The target was the molybdenum cofactor biosynthesis protein MoaD from Actinomycetes.

Target sequence: MIVKVRGVLLRFTDYENEIEIGGGTVRAGLTGLTERYPRLREVLLDRDGTVRPTHLIALNGERLTQGELDREATEDDRVDIVTAISGG

Starting minibinder sequence: NSKELSDALMAFLPGVLTVDDRAELKALRRRFQRFVKRNQGSFTPEQRELASDISGIFKFRLAQ

Structure prediction before any mutation:
């Protein structure tokens, strides 16, 4: 899968905004991403490894819930990580 | 200097993204607001954008 990172999270991936990660599922890919960028793990995942509710995870434009992160993801799939920011 | 301001702004990111306790999050926001008030006249456009993003994350999380 290709993980798209933006906004404040770029500081935690050395400003790489598009990262190829394998693993077979969205969850495995996100885990692999945090292993490549350990500083990202603390801000993206809570202590039990679930995605902090401050962030939205989308697979090919579809927002995923925590239970949906075990969906399969191939090399052509796009996963977006978006940190919620209040518009006002 | 500008690098010190950038480093100081980035230092707020782990806290604004990870602090669970609401009172601690509000205390962190007060420290952030004081820092911005003291330094915003010296911010570059990029530093203003980062400060705006951090402020937006505080607003989102404290509205939950």

Every structure and effect on binding described here was computed, not measured.

## Variant 1: L13->M and L17->E

Predicted binding by the variant carrying L13->M and L17->E trailed far behind that of the starting design. Both leucines sat in the binder's first helix, where L13 rested against target V8, R11 and F12, and L17 against target V43. The variant could not be placed reliably on the target, so its new contacts were unknown. A charge beside a hydrophobic valine may have been costly, though either mutation could have been responsible.

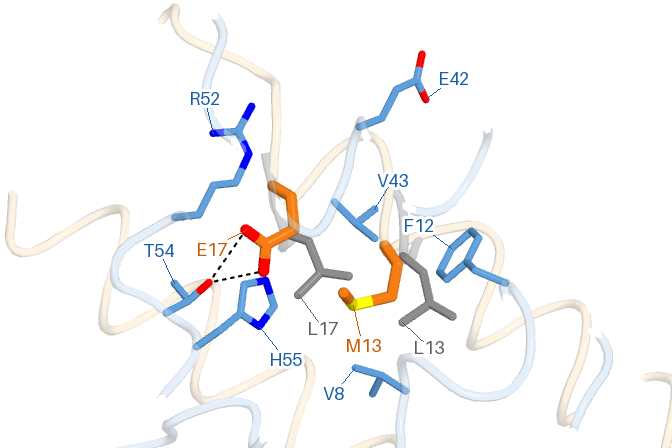
L17->E and L13->M near target V8, F12 and V43, with old side chains in gray, new ones in orange and target residues in blue. The close-ups each come from a single predicted structure, whose polar contacts are dashed; the description keeps to bonds found in a majority of the models.

## Variant 2: D20->N and D53->Y

The variant with D20->N and D53->Y behaved in the model as a badly compromised binder. Binder D20, in a loop, had only grazed target R52, while D53, in the third helix, had lain against target V8 and I85. No dependable complex emerged. Tyrosine may have been too bulky for that spot, and asparagine gave up a negative charge near an arginine.

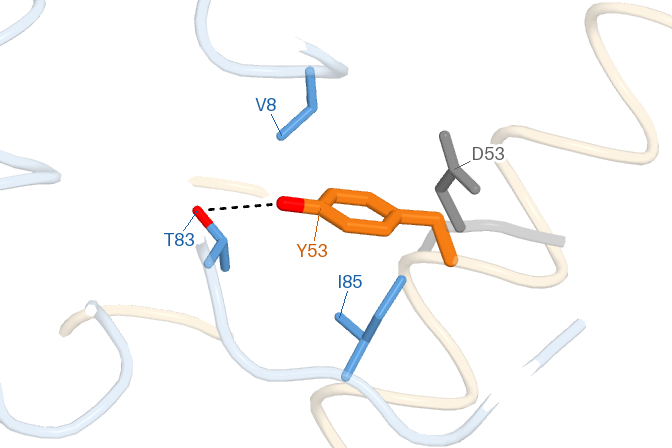
D53->Y with target V8, T83 and I85.

## Variant 3: A27->R and D53->S

With A27->R and D53->S, predicted affinity fell below that of the starting design. Binder position 27, in the second helix, made no lasting contact with the target as either residue. At position 53, serine only brushed target V8 and I85, which aspartate had pressed against. The shorter side chain probably left that part of the interface underfilled.

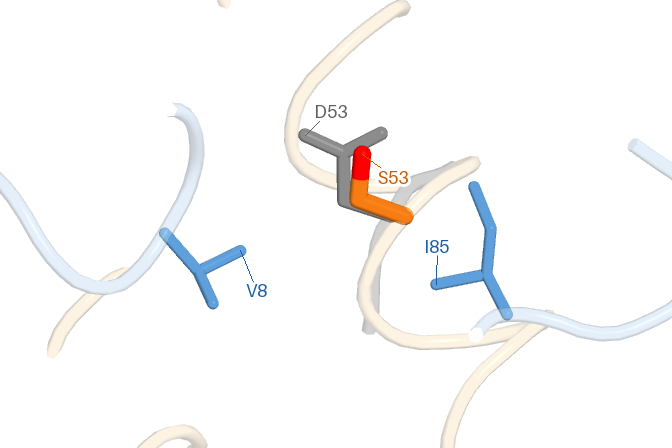
D53->S beside target V8 and I85.

## Variant 4: L17->P and D53->I

Combining L17->P and D53->I seemed to hurt modelled binding severely. The original binder residues had met target V43 from position 17 and target V8 and I85 from position 53, but the variant had no trustworthy placement. Proline lacks the backbone hydrogen that helices use for hydrogen bonding, so it may have distorted the first helix. The branched isoleucine could also have fitted poorly.

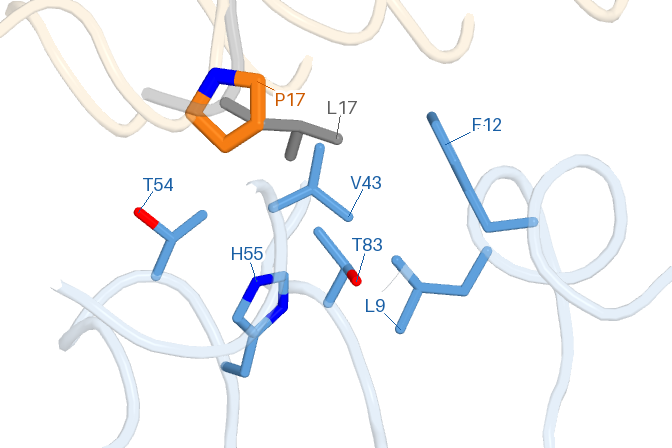
L17->P, with the variant laid onto the earlier design's pose, near target F12, V43 and H55.

## Variant 5: L13->F and K59->R

Per the model, L13->F with K59->R probably impaired recognition of the target, and by a wide margin. Binder L13 had nestled among target V8, R11 and F12, and K59, in the third helix, had leaned on target S86. The prediction did not settle on a bound arrangement. Since arginine preserved lysine's charge, the large, rigid ring at position 13 was the likelier cause, although the two were not separated.

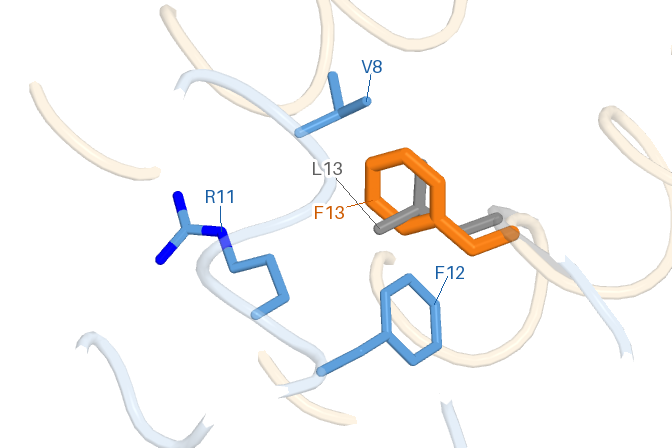
L13->F among target V8, R11 and F12.

## Variant 6: L13->A and L17->V

With L13->A and L17->V, the predicted complex seemed far more loosely bound, and its geometry was too uncertain to read. Both replacements were hydrophobic, but smaller than the leucines that had reached target V8, R11, F12 and V43. Hydrophobic packing depends on close contact, so shortening both side chains may have left gaps.

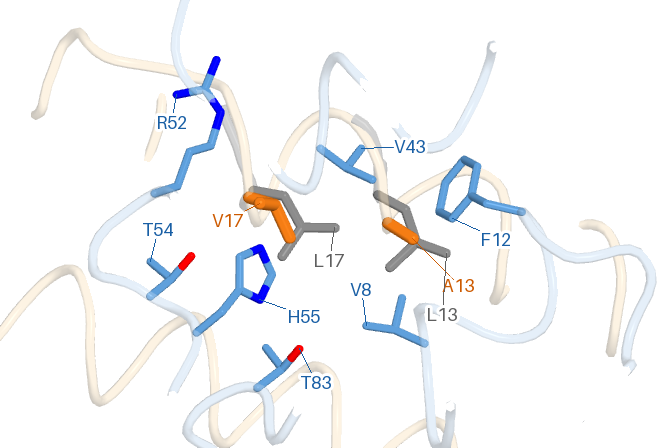
L17->V and L13->A facing target V8, F12 and V43.

## Variant 7: L17->W and R61->L

Computed binding with L17->W and R61->L fell well short of the starting design's. Binder L17 had touched target V43, and R61, late in the third helix, had rested on target T54. No reliable new contacts could be assigned. Tryptophan may have overfilled the space at position 17, while leucine may have been a poorer neighbour than arginine for the polar threonine.

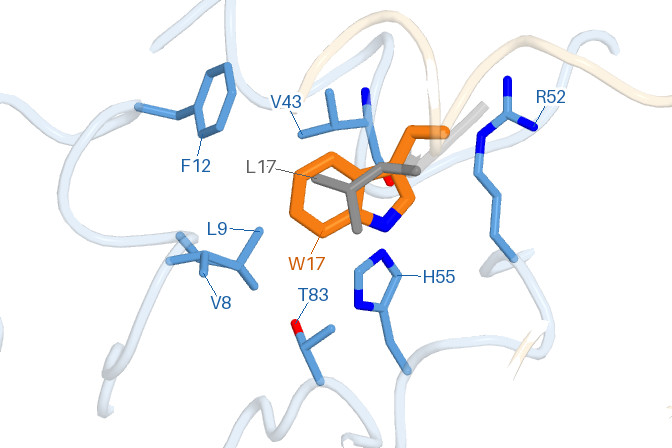
L17->W, with the variant superimposed on the earlier design's pose, near target F12, V43 and H55.

## Variant 8: L13->M and L17->I

The variant pairing L13->M with L17->I was predicted to be a much weaker binder. Mild as these substitutions were, no convincing interface replaced the leucines' contacts with target V8, R11, F12 and V43. This suggested that side-chain shape mattered as well as hydrophobicity. L13->M was shared with variant 1 and could have contributed to both results.

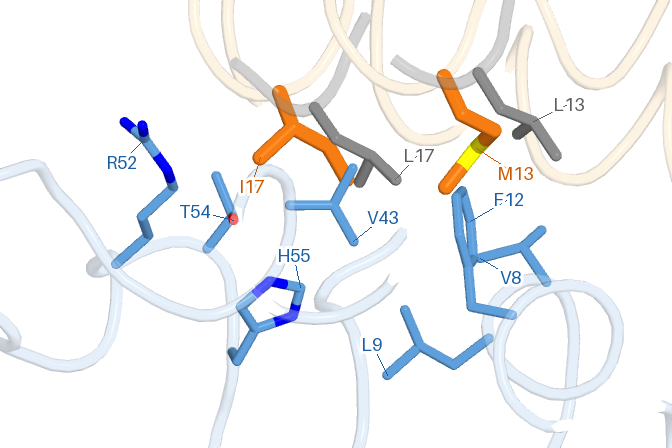
L17->I and L13->M alongside target V8, F12 and V43.

## Variant 9: K59->S

For the K59->S variant, predicted affinity rose above that of the starting design. Lysine had lain against target S86, whereas serine made only glancing contact with target S86 and G88. Those lighter contacts did not explain the gain, though a small polar residue may have been easier to accommodate beside the target's C-terminal tail. This became the best design so far, and K59->S was carried forward.

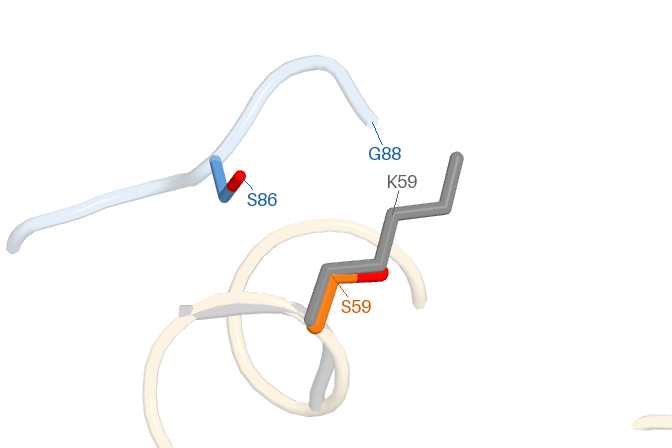
K59->S next to target S86 and G88.

## Variant 10: E46->D and D53->S

Together, E46->D and D53->S appeared to do great harm to predicted binding relative to the best design so far. Both shortened side chains in the binder's third helix. Position 46 lost its faint contact with target R11, and position 53 once more only skimmed target V8 and I85. Both variants containing D53->S had now lost ground, which cast suspicion on the serine without isolating it.

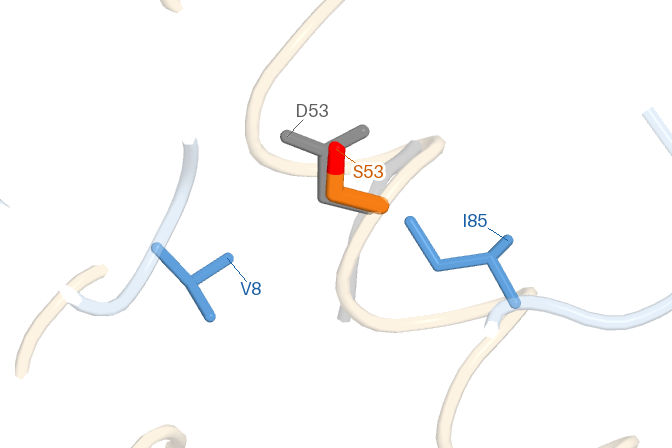
D53->S with target V8 and I85.

## Variant 11: L13->H

According to the model, L13->H probably caused a steep loss of target recognition. Leucine had fitted against target V8, R11 and F12, while the histidine variant found no well-defined position on the target. As a lone mutation, it showed that binder position 13 was sensitive in itself. A flat, polar ring was presumably a poor match for the target's valine and phenylalanine.

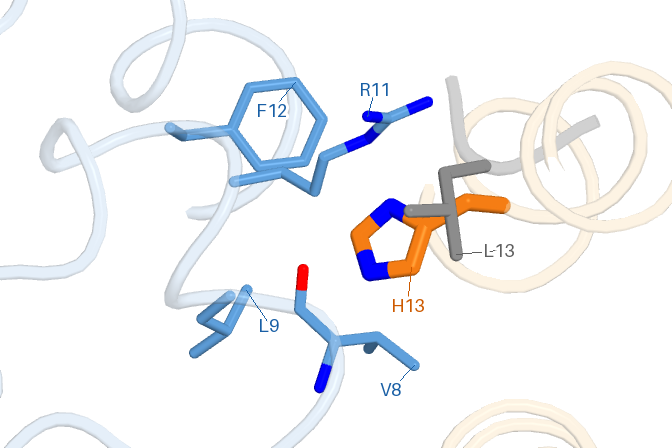
L13->H near target V8, L9, R11 and F12.

## Variant 12: A63->S

With A63->S, the modelled complex seemed about as tightly bound as the best design so far. This position lay near the end of the binder's third helix, and neither alanine nor serine kept up any contact with the target. The added hydroxyl apparently had nothing to engage, and the mutation was not kept.

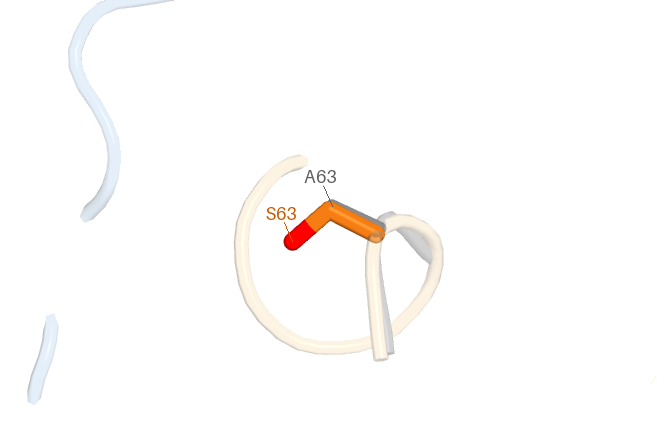
A63->S, with no target residue close enough to draw.

## Variant 13: N1->S and E4->A

Predicted binding by the variant with N1->S and E4->A surpassed that of the best design so far. Neither the binder's first residue nor position 4, early in the first helix, touched the target consistently before or after, so contacts offered no explanation. An effect on the start of the helix was conceivable, as serine caps helices well and alanine favors them. Both mutations were carried forward.

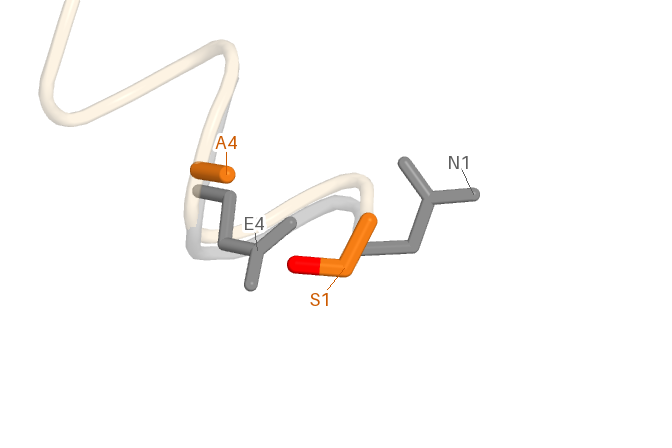
N1->S and E4->A, with no target residue near enough to show.

## Variant 14: P14->V and S42->G

The variant with P14->V and S42->G behaved as an improved binder in the prediction. In the first helix, P14 had just grazed target V43, whereas V14 settled against target F12. Binder M10 also gained contact with that ring, while binder L13 stopped packing against target R11, and binder F60 against target I85.

Binder position 42, in the second helix, had no stable target contact either way. Better hydrophobic cover for target F12 was therefore a plausible explanation, but valine was not tested alone. Both mutations joined the best design so far.

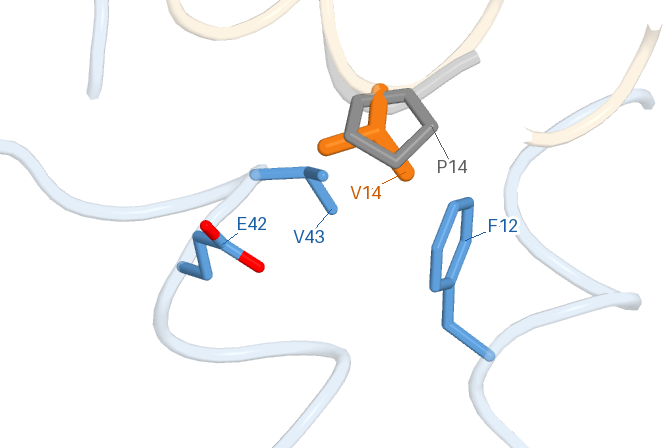
P14->V with target F12, E42 and V43.

## Variant 15: E46->D

For E46->D alone, computed affinity stayed about level with the best design so far. Binder E46 had scarcely reached target R11, and aspartate now formed a salt bridge with it. Charge pairs at a protein surface often gain little because both partners give up contact with water, which may have applied here. The mutation was not kept, but its neutrality hinted that D53->S had been the larger problem in variant 10.

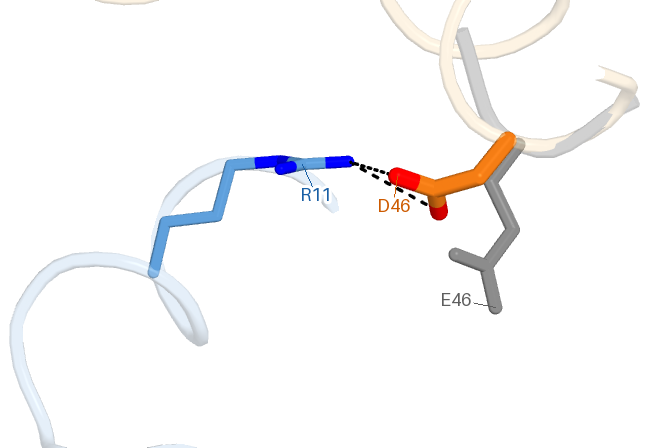
E46->D beside target R11.

## Variant 16: V14->H and L17->F

Introducing V14->H and L17->F seemed to hurt predicted binding. Histidine traded valine's contact with target F12 for packing and a hydrogen bond with target E42. Phenylalanine retained leucine's partner, target V43, and also reached target V8, T54, H55 and T83, while binder I57 lost contact with target V8. The new interactions apparently did not make up for disturbing the existing hydrophobic fit.

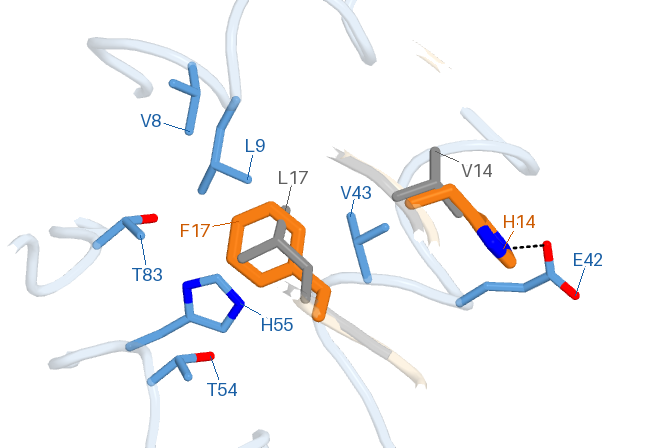
L17->F and V14->H among target V8, E42, V43, T54, H55 and T83.

## Variant 17: L13->I and L17->A

The model indicated that L13->I with L17->A probably weakened recognition drastically. In the best design so far, binder L13 met target V8 and F12, and binder L17 met target V43. The variant yielded no credible bound structure. Isoleucine branches closer to the backbone than leucine, and alanine removes most of the side chain, so either could have spoiled the packing.

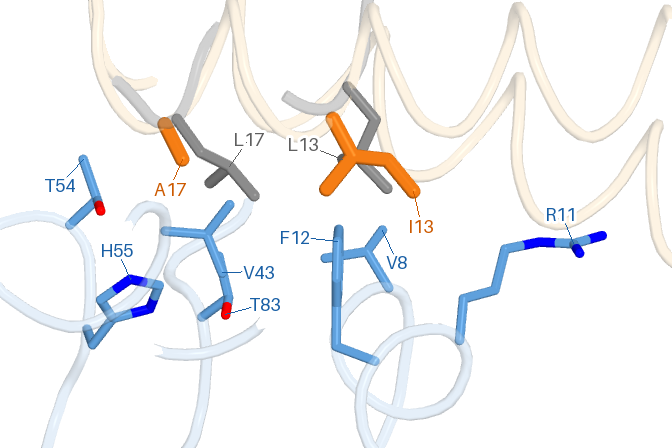
L13->I and L17->A near target V8, F12 and V43.

## Variant 18: D53->F and G56->Y

With D53->F and G56->Y, the computed complex seemed much less tightly bound. Phenylalanine kept position 53's contact with target V8 but not I85. Binder G56 had shared a backbone-to-backbone hydrogen bond with target S86; tyrosine instead lay against target A84 and hydrogen bonded to its backbone.

Elsewhere, binder I57 lost target T83 and I85, although binder L17 picked up target F12 and binder F60 picked up target I85. The two large rings may have shifted the third helix from its seat.

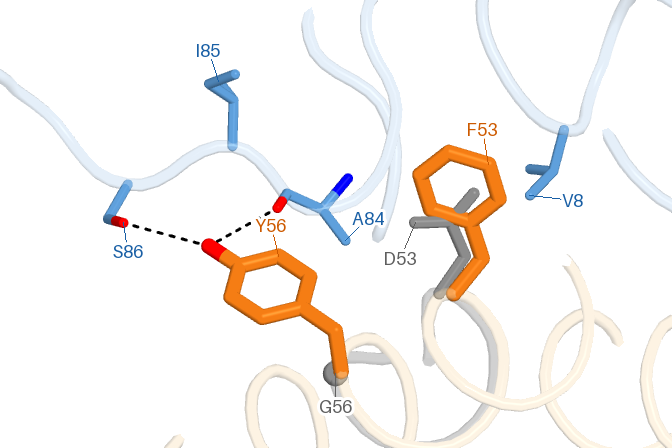
G56->Y and D53->F with target V8, A84, I85 and S86.

## Variant 19: F60->M

Predicted binding by the F60->M variant trailed that of the best design so far. In the binder's third helix, phenylalanine had rested on target T54 and A84 and made a backbone hydrogen bond to target S86. Methionine touched target A84 and S86, but lost both the T54 contact and the hydrogen bond. The rigid ring probably held this end of the interface better than a flexible chain could.

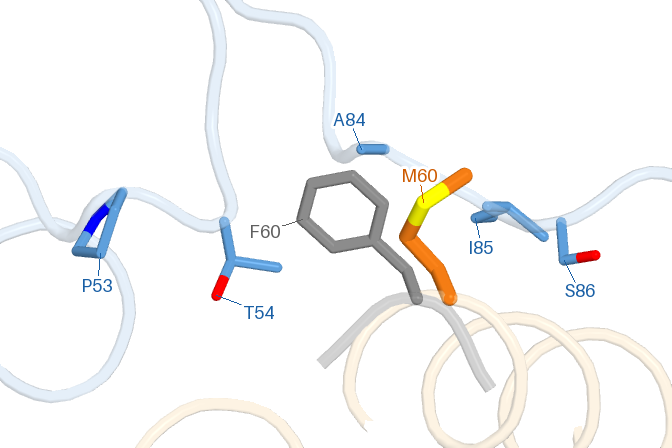
F60->M beside target T54, A84 and S86.

## The final design

The best design overall was variant 14, carrying N1->S, E4->A, P14->V, S42->G and K59->S. It was predicted to bind far better than the starting design, and its interface was modelled with confidence.

Final sequence: SSKALSDALMAFLVGVLTVDDRAELKALRRRFQRFVKRNQGGFTPEQRELASDISGIFSFRLAQ

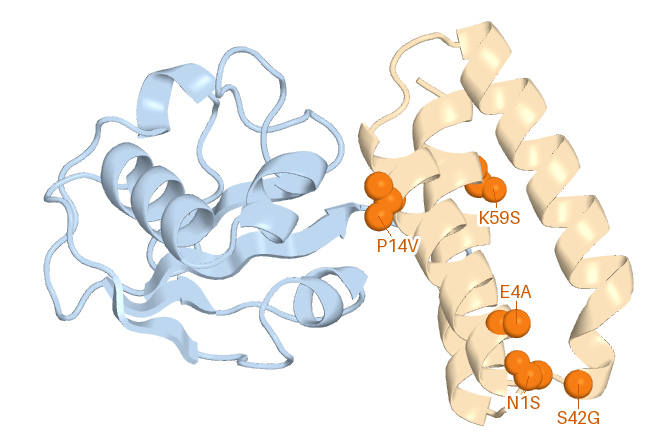
The whole final complex, with the target in pale blue, the binder in pale orange and side chains that differ from the start as orange spheres.

## What MoaD wants from a binder

The predictions favored medium-sized hydrophobic side chains along the binder's first helix: M10, L13 and V14 around target F12, with L13 also on target V8 and L17 on target V43. Every variant that replaced either leucine did worse, although L17 was never changed alone. Nearby, binder T18 met target E42, V43 and R52, and binder D20 formed a salt bridge with that arginine.

In the third helix, the favored design set D53 and I57 against target V8 and I85, G56 close enough for a backbone hydrogen bond with target S86, and an aromatic F60 on target T54 and A84. Binder L50 and R61 added contacts with target R11 and T54, respectively, and a small serine was preferred to lysine at binder position 59.

The predictions argued against altering the size, shape or polarity of the leucines at 13 and 17, shrinking D53, crowding positions 53 and 56 with rings, or swapping F60 for methionine, though much of that evidence came from paired mutations. Above all, they favored preserving a close hydrophobic fit: a new salt bridge or hydrogen bond was no guarantee of stronger predicted binding.